Biochemist: The target is a DUF2513 domain-containing protein from Pseudomonas, with this sequence: MKRCLHFSAALLIYLEDTLDPLGADSYDLLNYFSDQLNAEEENEQALLQDRLSYHLAILEGAALIRGQTQEGDESLYYTLTWAGHDYLDAHRSDAPRSYAGLL

The starting design is a 77-residue minibinder: SYEEARRRIQEFARDFLVEAMRNLINLDEGELDELFRQIDALAAMPGLSENQRRAVERLRRHAEADRDRARRRAARQ

Predicted complex (target, then binder):
């Protein structure tokens, strides 16, 4: 799977806009992008989940986001790192104006 | 003991949350209905940690979103 800069920028913007101090879990992201992309069918959901997993892994590997757990809850909650904020400040224009057909 | 019972409840909740979140995308409407009953039962249990109570409510929100998508799919058929 190839890195998509548009998808990456949209994902980082979502985390920047998240008000919950814990950040967002992968299912928050799945629900958001499912709605934005109108990805309602089971095969579309599976493809989106794979795309999210890939981008979460490479963005965390690049230290732009951080996944953390809470005691008693093994879900990963993602927040932007300082470097993630810097990246987004410099690359916000990579975000798509429309999500239509982005998958 | 009380502390042991509480620990077992918290271990059950942790394991339930992990499995439920992992399988959520694969559930049909009937399985989602059963999941909602299980969420209600878990939310009513004494002894959950604060983090676990928040996670149960987060799971409920995610399951509601999945149910809405499943209903839209069914309406198109």
């Amino acid at each position: 799977m190839k890195r998509c800069l548009h998808f990456s920028a949209a994902l980082l913007i979502y985390l920047e806009d998240t008000l919950d101090p814990l950040g967002a879990d992968s299912y928050d992201l799945l629900n958001y992008f499912s709605d934005q992309l109108n990805a309602e069918e089971e095969n579309e959901q599976a493809l989106l989940q794979d795309r999210l997993s890939y981008h979460l892994a490479i963005l965390e590997g690049a230290a732009l986001i951080r996944g953390q757990t809470q005691e008693g809850d093994e879900s990963l909650y993602y927040t932007l790192t300082w470097a993630g904020h810097d990246y987004l400040d410099a690359h916000r224009s990579d975000a798509p104006r429309s999500y239509a057909g982005l998958l | 003991s009380y502390e042991e019972a509480r620990r077992r409840i918290q271990e059950f909740a942790r394991d339930f949350l992990v499995e439920a979140m992992r399988n959520l995308i694969n559930l049909d409407e009937g399985e989602l209905d059963e999941l909602f009953r299980q969420i209600d039962a878990l939310a009513a249990m004494p002894g959950l940690s604060e983090n676990q109570r928040r996670a149960v409510e987060r799971l409920r929100r995610h399951a509601e979103a999945d149910r809405d998508r499943a209903r839209r799919r069914a309406a198109r058929q």

How does it sit on the target?

Structural biologist: All the structures and binding effects here come from computation, not measurement. The binder lays helix 3 across an acidic surface. Its Asn51, Gln52 and Ala55 meet the target loop spanning Gln70 to Glu74, as do Arg14 and Val18 from helix 1. Binder Arg58 pairs with target Asp20 and Asp28, while arginines near the binder's C terminus gather around target Glu40. In between, target Tyr27 touches binder Met21, Leu24, Ile25, His62 and Asp66.

Biochemist: What happens in the first trial, Arg69Tyr in helix 3?

Structural biologist: Predicted binding is greatly reduced. The arginine hydrogen-bonds to target Asn31 and rests against Glu40 and Gln45. With tyrosine, the binder has no reliable placement. A rigid, neutral ring may be a poor substitute for a flexible cation near acidic residues.

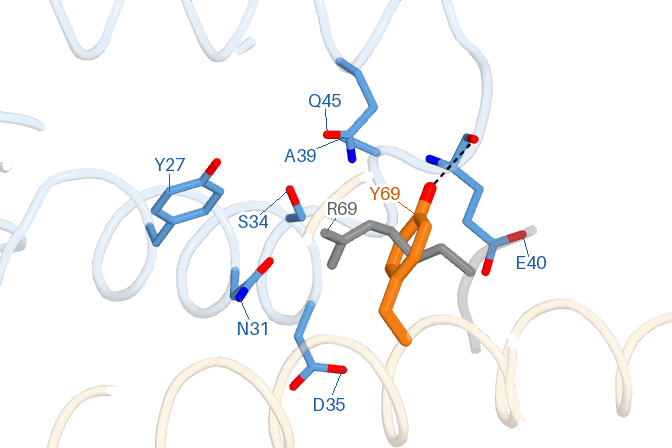
Arg69Tyr, with the old side chain in gray, the new one in orange, and target residues including Asn31, Glu40 and Gln45 in blue. Each close-up shows one of several predicted models, with close polar atoms joined by dashes; the text counts only contacts that most of the models share.

Biochemist: And Gln52Ser, early in that helix?

Structural biologist: Computed binding drops sharply. Glutamine lies against target Gly72 and hydrogen-bonds to its backbone. Serine is probably too short to do that, though the complex is too uncertain to show its contacts.

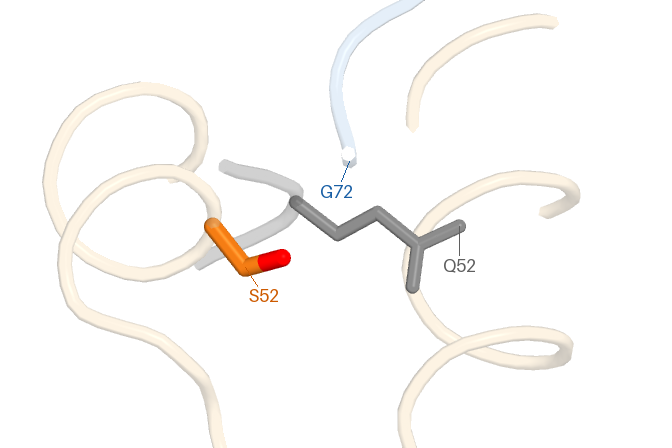
Gln52Ser beside target Gly72.

Biochemist: What about Arg72Val, toward the helix's other end?

Structural biologist: It is predicted to bind far worse, so the starting design stays. Binder Arg72 forms a salt bridge with target Glu40, which valine cannot make. Valine also favors helices less. Either could matter, but no dependable binding arrangement emerges to inspect.

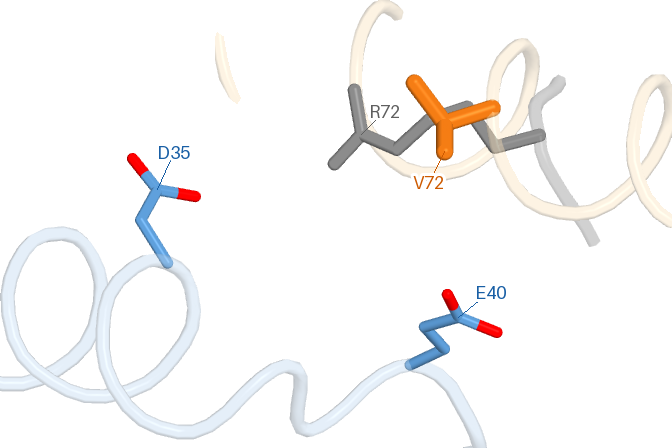
Arg72Val with target Asp35 and Glu40.

Biochemist: How does Ile25Phe, in the binder's loop after helix 1, fare?

Structural biologist: Predicted binding is improved, making this the best design so far. Ile25 has only a backbone hydrogen bond with target Tyr27. Phenylalanine instead nestles against target Tyr27, Leu30, Asn31 and Gln45. Other contacts shift too, but the likeliest explanation is that the larger ring covers surface that isoleucine leaves exposed.

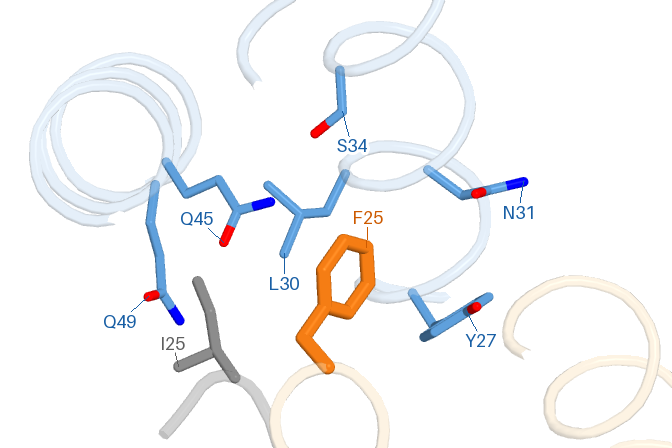
Ile25Phe among target Tyr27, Leu30, Asn31 and Gln45.

Biochemist: With Phe25 kept, what does Val18Thr in helix 1 do?

Structural biologist: It is expected to enhance affinity. Valine simply touches target Glu74, whereas threonine hydrogen-bonds to it. Exchanging a methyl for a hydroxyl preserves the shape and plausibly gives the carboxylate a more suitable neighbor. The best design so far now carries Thr18 and Phe25.

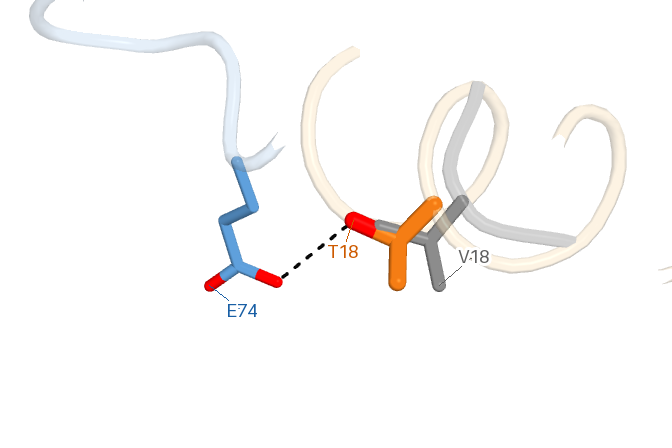
Val18Thr next to target Glu74.

Biochemist: On that background, what comes of Asn51His in helix 3?

Structural biologist: Computed binding goes down steeply. Asparagine sits against target Gln70 and hydrogen-bonds to the backbone of Glu71, while histidine only grazes both. Its bulkier ring apparently cannot place a hydrogen-bonding group where the amide does.

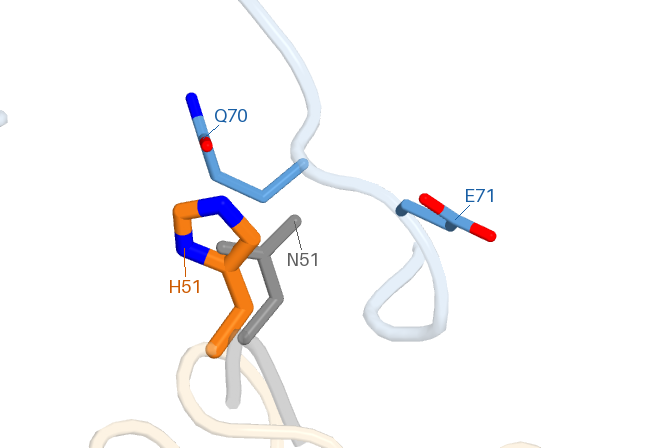
Asn51His with target Gln70 and Glu71.

Biochemist: And Ala65Arg, midway along helix 3?

Structural biologist: That substitution is predicted to diminish binding greatly. Alanine scarcely reaches target Tyr27 and Asn31. Arginine does contact Asn31, but binder Phe25 loses its own contact there, and binder His62 and Asp66 lose backbone hydrogen bonds with Tyr27. Despite some new contacts elsewhere, the long side chain seems to unsettle its neighbors.

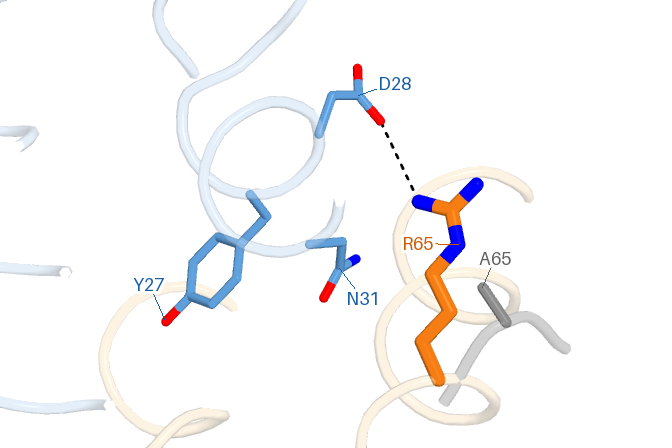
Ala65Arg near target Tyr27, Asp28 and Asn31.

Biochemist: Back in helix 1, what is the effect of Arg14Asn?

Structural biologist: Predicted binding is reduced. Arginine lies along target Gly72 and Glu74, whereas the shorter asparagine hardly meets that loop. Binder Gln52 also loses its hydrogen bond to the Gly72 backbone, suggesting that the arginine helps hold this region together.

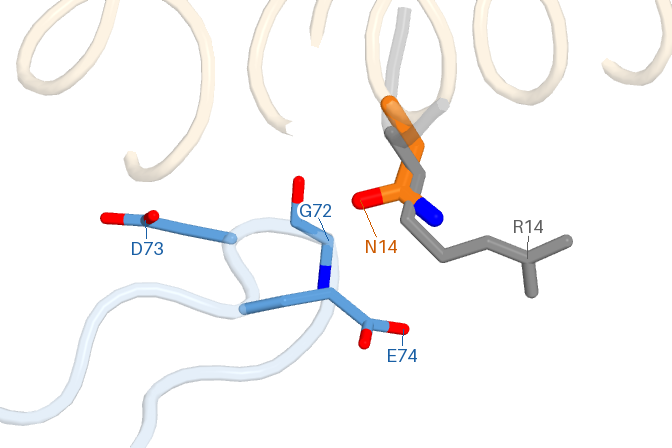
Arg14Asn beside target Gly72, Asp73 and Glu74.

Biochemist: What about Leu24Phe, in the binder's loop?

Structural biologist: It is predicted to bind much worse than the best design so far. Leucine rests against target Tyr27, but phenylalanine only brushes it, and the hydrogen bond from binder Thr18 to target Glu74 disappears. The ring may fit poorly enough to shift the binder.

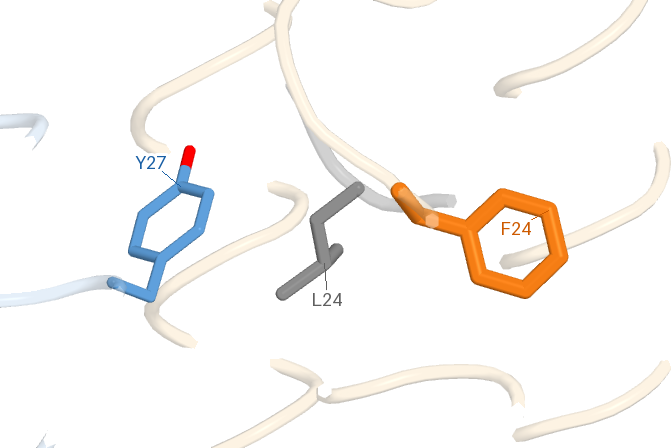
Leu24Phe next to target Tyr27.

Biochemist: How does the trial of Arg58His in helix 3 turn out?

Structural biologist: Expected affinity falls a long way. In the best design so far, Arg58 forms salt bridges with target Asp20, Asp25 and Asp28 and leans on Tyr77. Histidine keeps only the Tyr77 contact, presumably because it is shorter and mostly uncharged. Binder Arg14 and Thr18 also lose their hold on target Glu74.

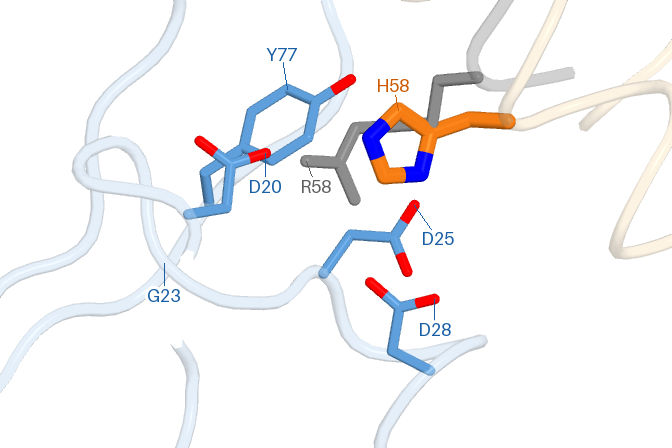
Arg58His with target Asp20, Asp25, Asp28 and Tyr77.

Biochemist: And Ala55Glu, a turn earlier?

Structural biologist: This is expected to reduce affinity severely. Alanine fits against target Asp73, and with glutamate the binder's position becomes uncertain. A larger, negative side chain beside an aspartate could cause both crowding and repulsion.

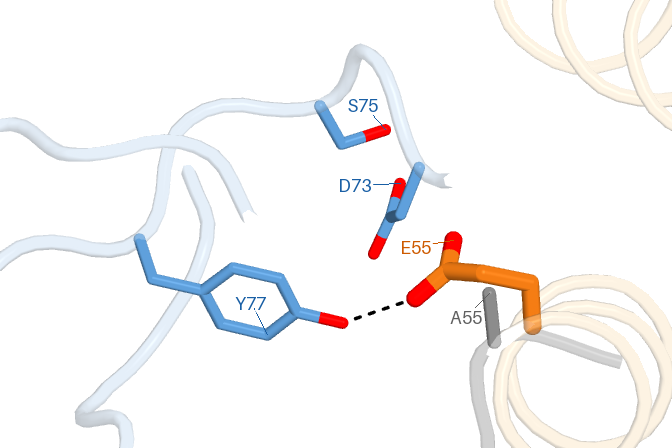
Ala55Glu near target Asp73, Ser75 and Tyr77.

Biochemist: What does Asp66Leu do, farther along helix 3?

Structural biologist: Computed binding goes down. Asp66 touches target Tyr27 and makes both side-chain and backbone hydrogen bonds with it, whereas leucine has no lasting target contact. Binder Met21 picks up contacts with Tyr27, but these apparently do not make up for the lost polar interactions.

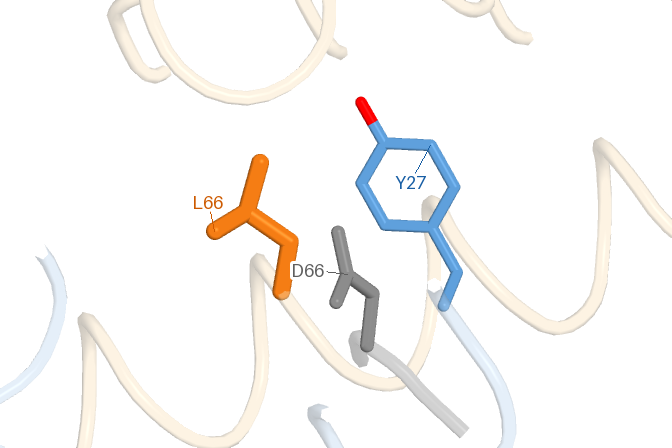
Asp66Leu beside target Tyr27.

Biochemist: Returning to binder position 51, what about Asn51Ser?

Structural biologist: It is predicted to bind worse. Serine preserves the hydrogen bond to the backbone of target Glu71 but gives up the contact with Gln70. Taken with the histidine result, this suggests that the site rewards both the bond and asparagine's particular size.

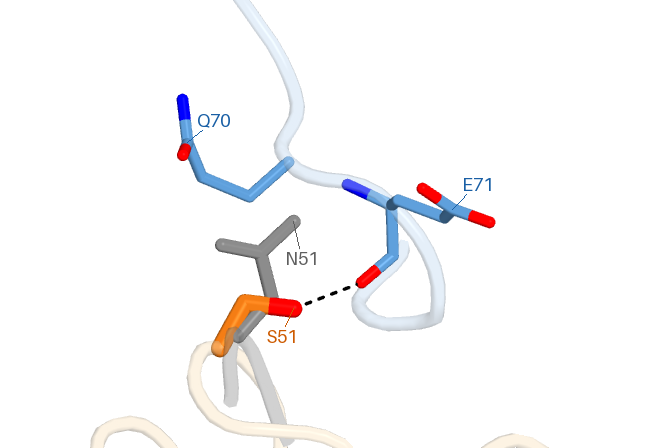
Asn51Ser with target Gln70 and Glu71.

Biochemist: And Leu24Ile, in the binder's loop?

Structural biologist: Predicted binding is greatly reduced. Both isomers lie against target Tyr27, and binder Met21 even gains a contact with it, so the contacts do not explain this result.

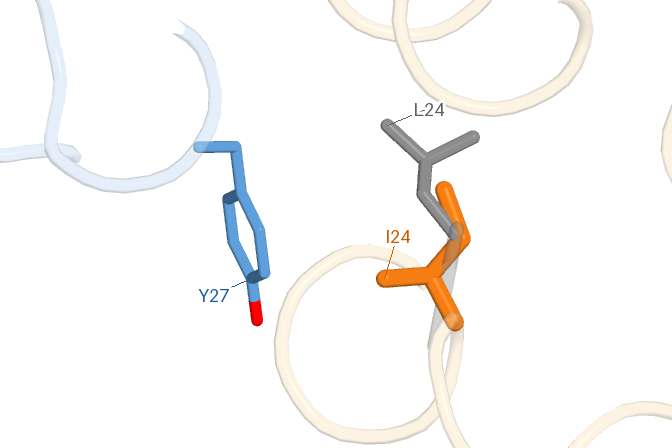
Leu24Ile next to target Tyr27.

Biochemist: What happens with Arg14Phe in helix 1?

Structural biologist: Computed binding falls sharply. The ring touches target Gly72 and Glu74, as arginine does, and adds Asp73. Contacts rearrange elsewhere, with helix 3 gaining salt bridges and binder Phe25 losing target Asn31 and Gln45. Since asparagine also fares worse here, this acidic loop probably prefers a long, positive side chain.

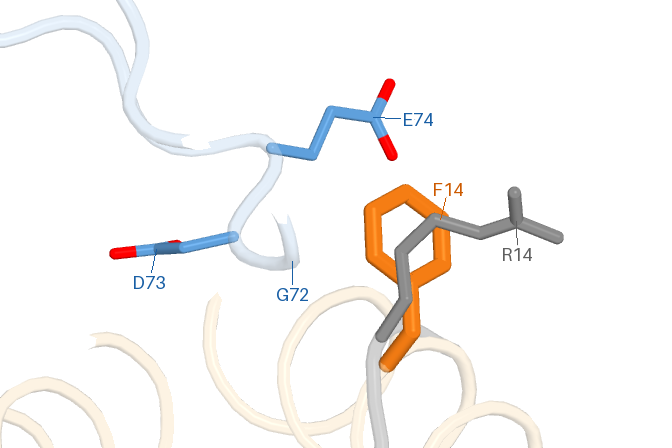
Arg14Phe beside target Gly72, Asp73 and Glu74.

Biochemist: How about Phe25Tyr, in the binder's loop?

Structural biologist: It is predicted to diminish binding substantially. In the best design so far, phenylalanine contacts target Tyr27, Leu30, Asn31, Ser34 and Gln45. Tyrosine retains only Leu30, and binder His62 and Asp66 lose their backbone hydrogen bonds with Tyr27. There may be no room for the added hydroxyl, forcing the ring out of place.

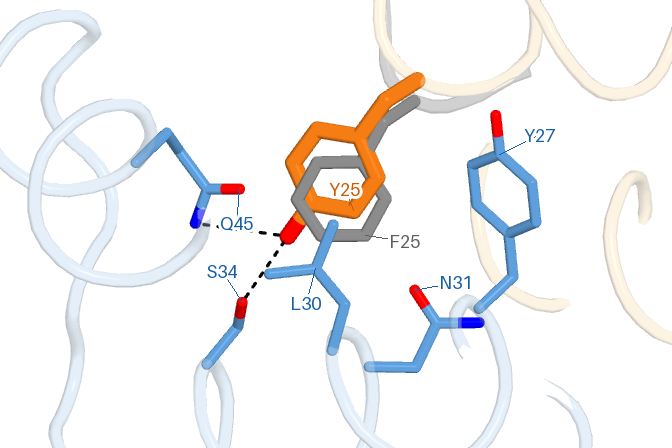
Phe25Tyr with target Tyr27, Leu30, Asn31, Ser34 and Gln45.

Biochemist: And Asp66Ser in helix 3?

Structural biologist: That substitution is predicted to boost binding, and it is kept. Serine retains both kinds of hydrogen bond with target Tyr27, although it loses aspartate's packing contact. Leucine removes the charge too, yet lowers predicted binding, so the benefit may lie in shedding a negative charge near an acidic surface while preserving the bonds.

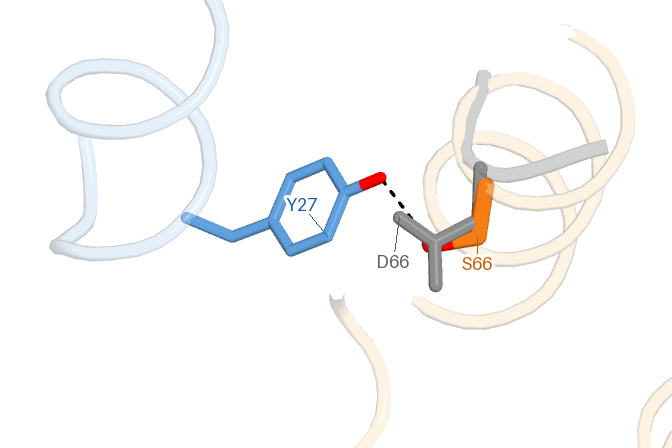
Asp66Ser beside target Tyr27.

Biochemist: Which design is best overall?

Structural biologist: The one with Val18Thr + Ile25Phe + Asp66Ser. It is predicted to bind far better than the start, and its interface is modelled with confidence. Its sequence is: SYEEARRRIQEFARDFLTEAMRNLFNLDEGELDELFRQIDALAAMPGLSENQRRAVERLRRHAEASRDRARRRAARQ

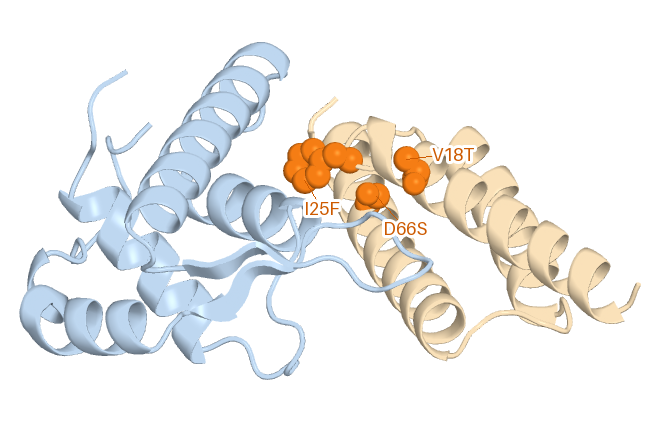
The whole final complex, with the target in pale blue, the binder in pale orange, and the side chains from Val18Thr + Ile25Phe + Asp66Ser as orange spheres.

Biochemist: So what does this target want from a binder?

Structural biologist: The predictions favor long, positive side chains facing its acidic patches. In the final design, binder Arg58 meets target Asp20, Asp25 and Asp28, binder Arg69 and Arg72 pair with target Asp35, and binder Arg14 lies against target Glu74. Binder Arg76 and His62 also make contacts, but no trial tests them.

Around target Tyr27, they favor a binder with leucine at 24, phenylalanine at 25, a small residue at 65 and a small, neutral hydrogen-bonding residue at 66. Along the target loop from Gln70 to Glu74, they favor polar groups with suitable reach, as in binder Thr18, Asn51 and Gln52, with a compact alanine at 55.

They argue against replacing the tested arginines with neutral residues, putting an acid beside target Asp73, crowding binder position 65 or removing the hydrogen bonds at 66. Even conservative substitutions need care in the binder's loop, where isoleucine at 24 or tyrosine at 25 carries a large predicted cost.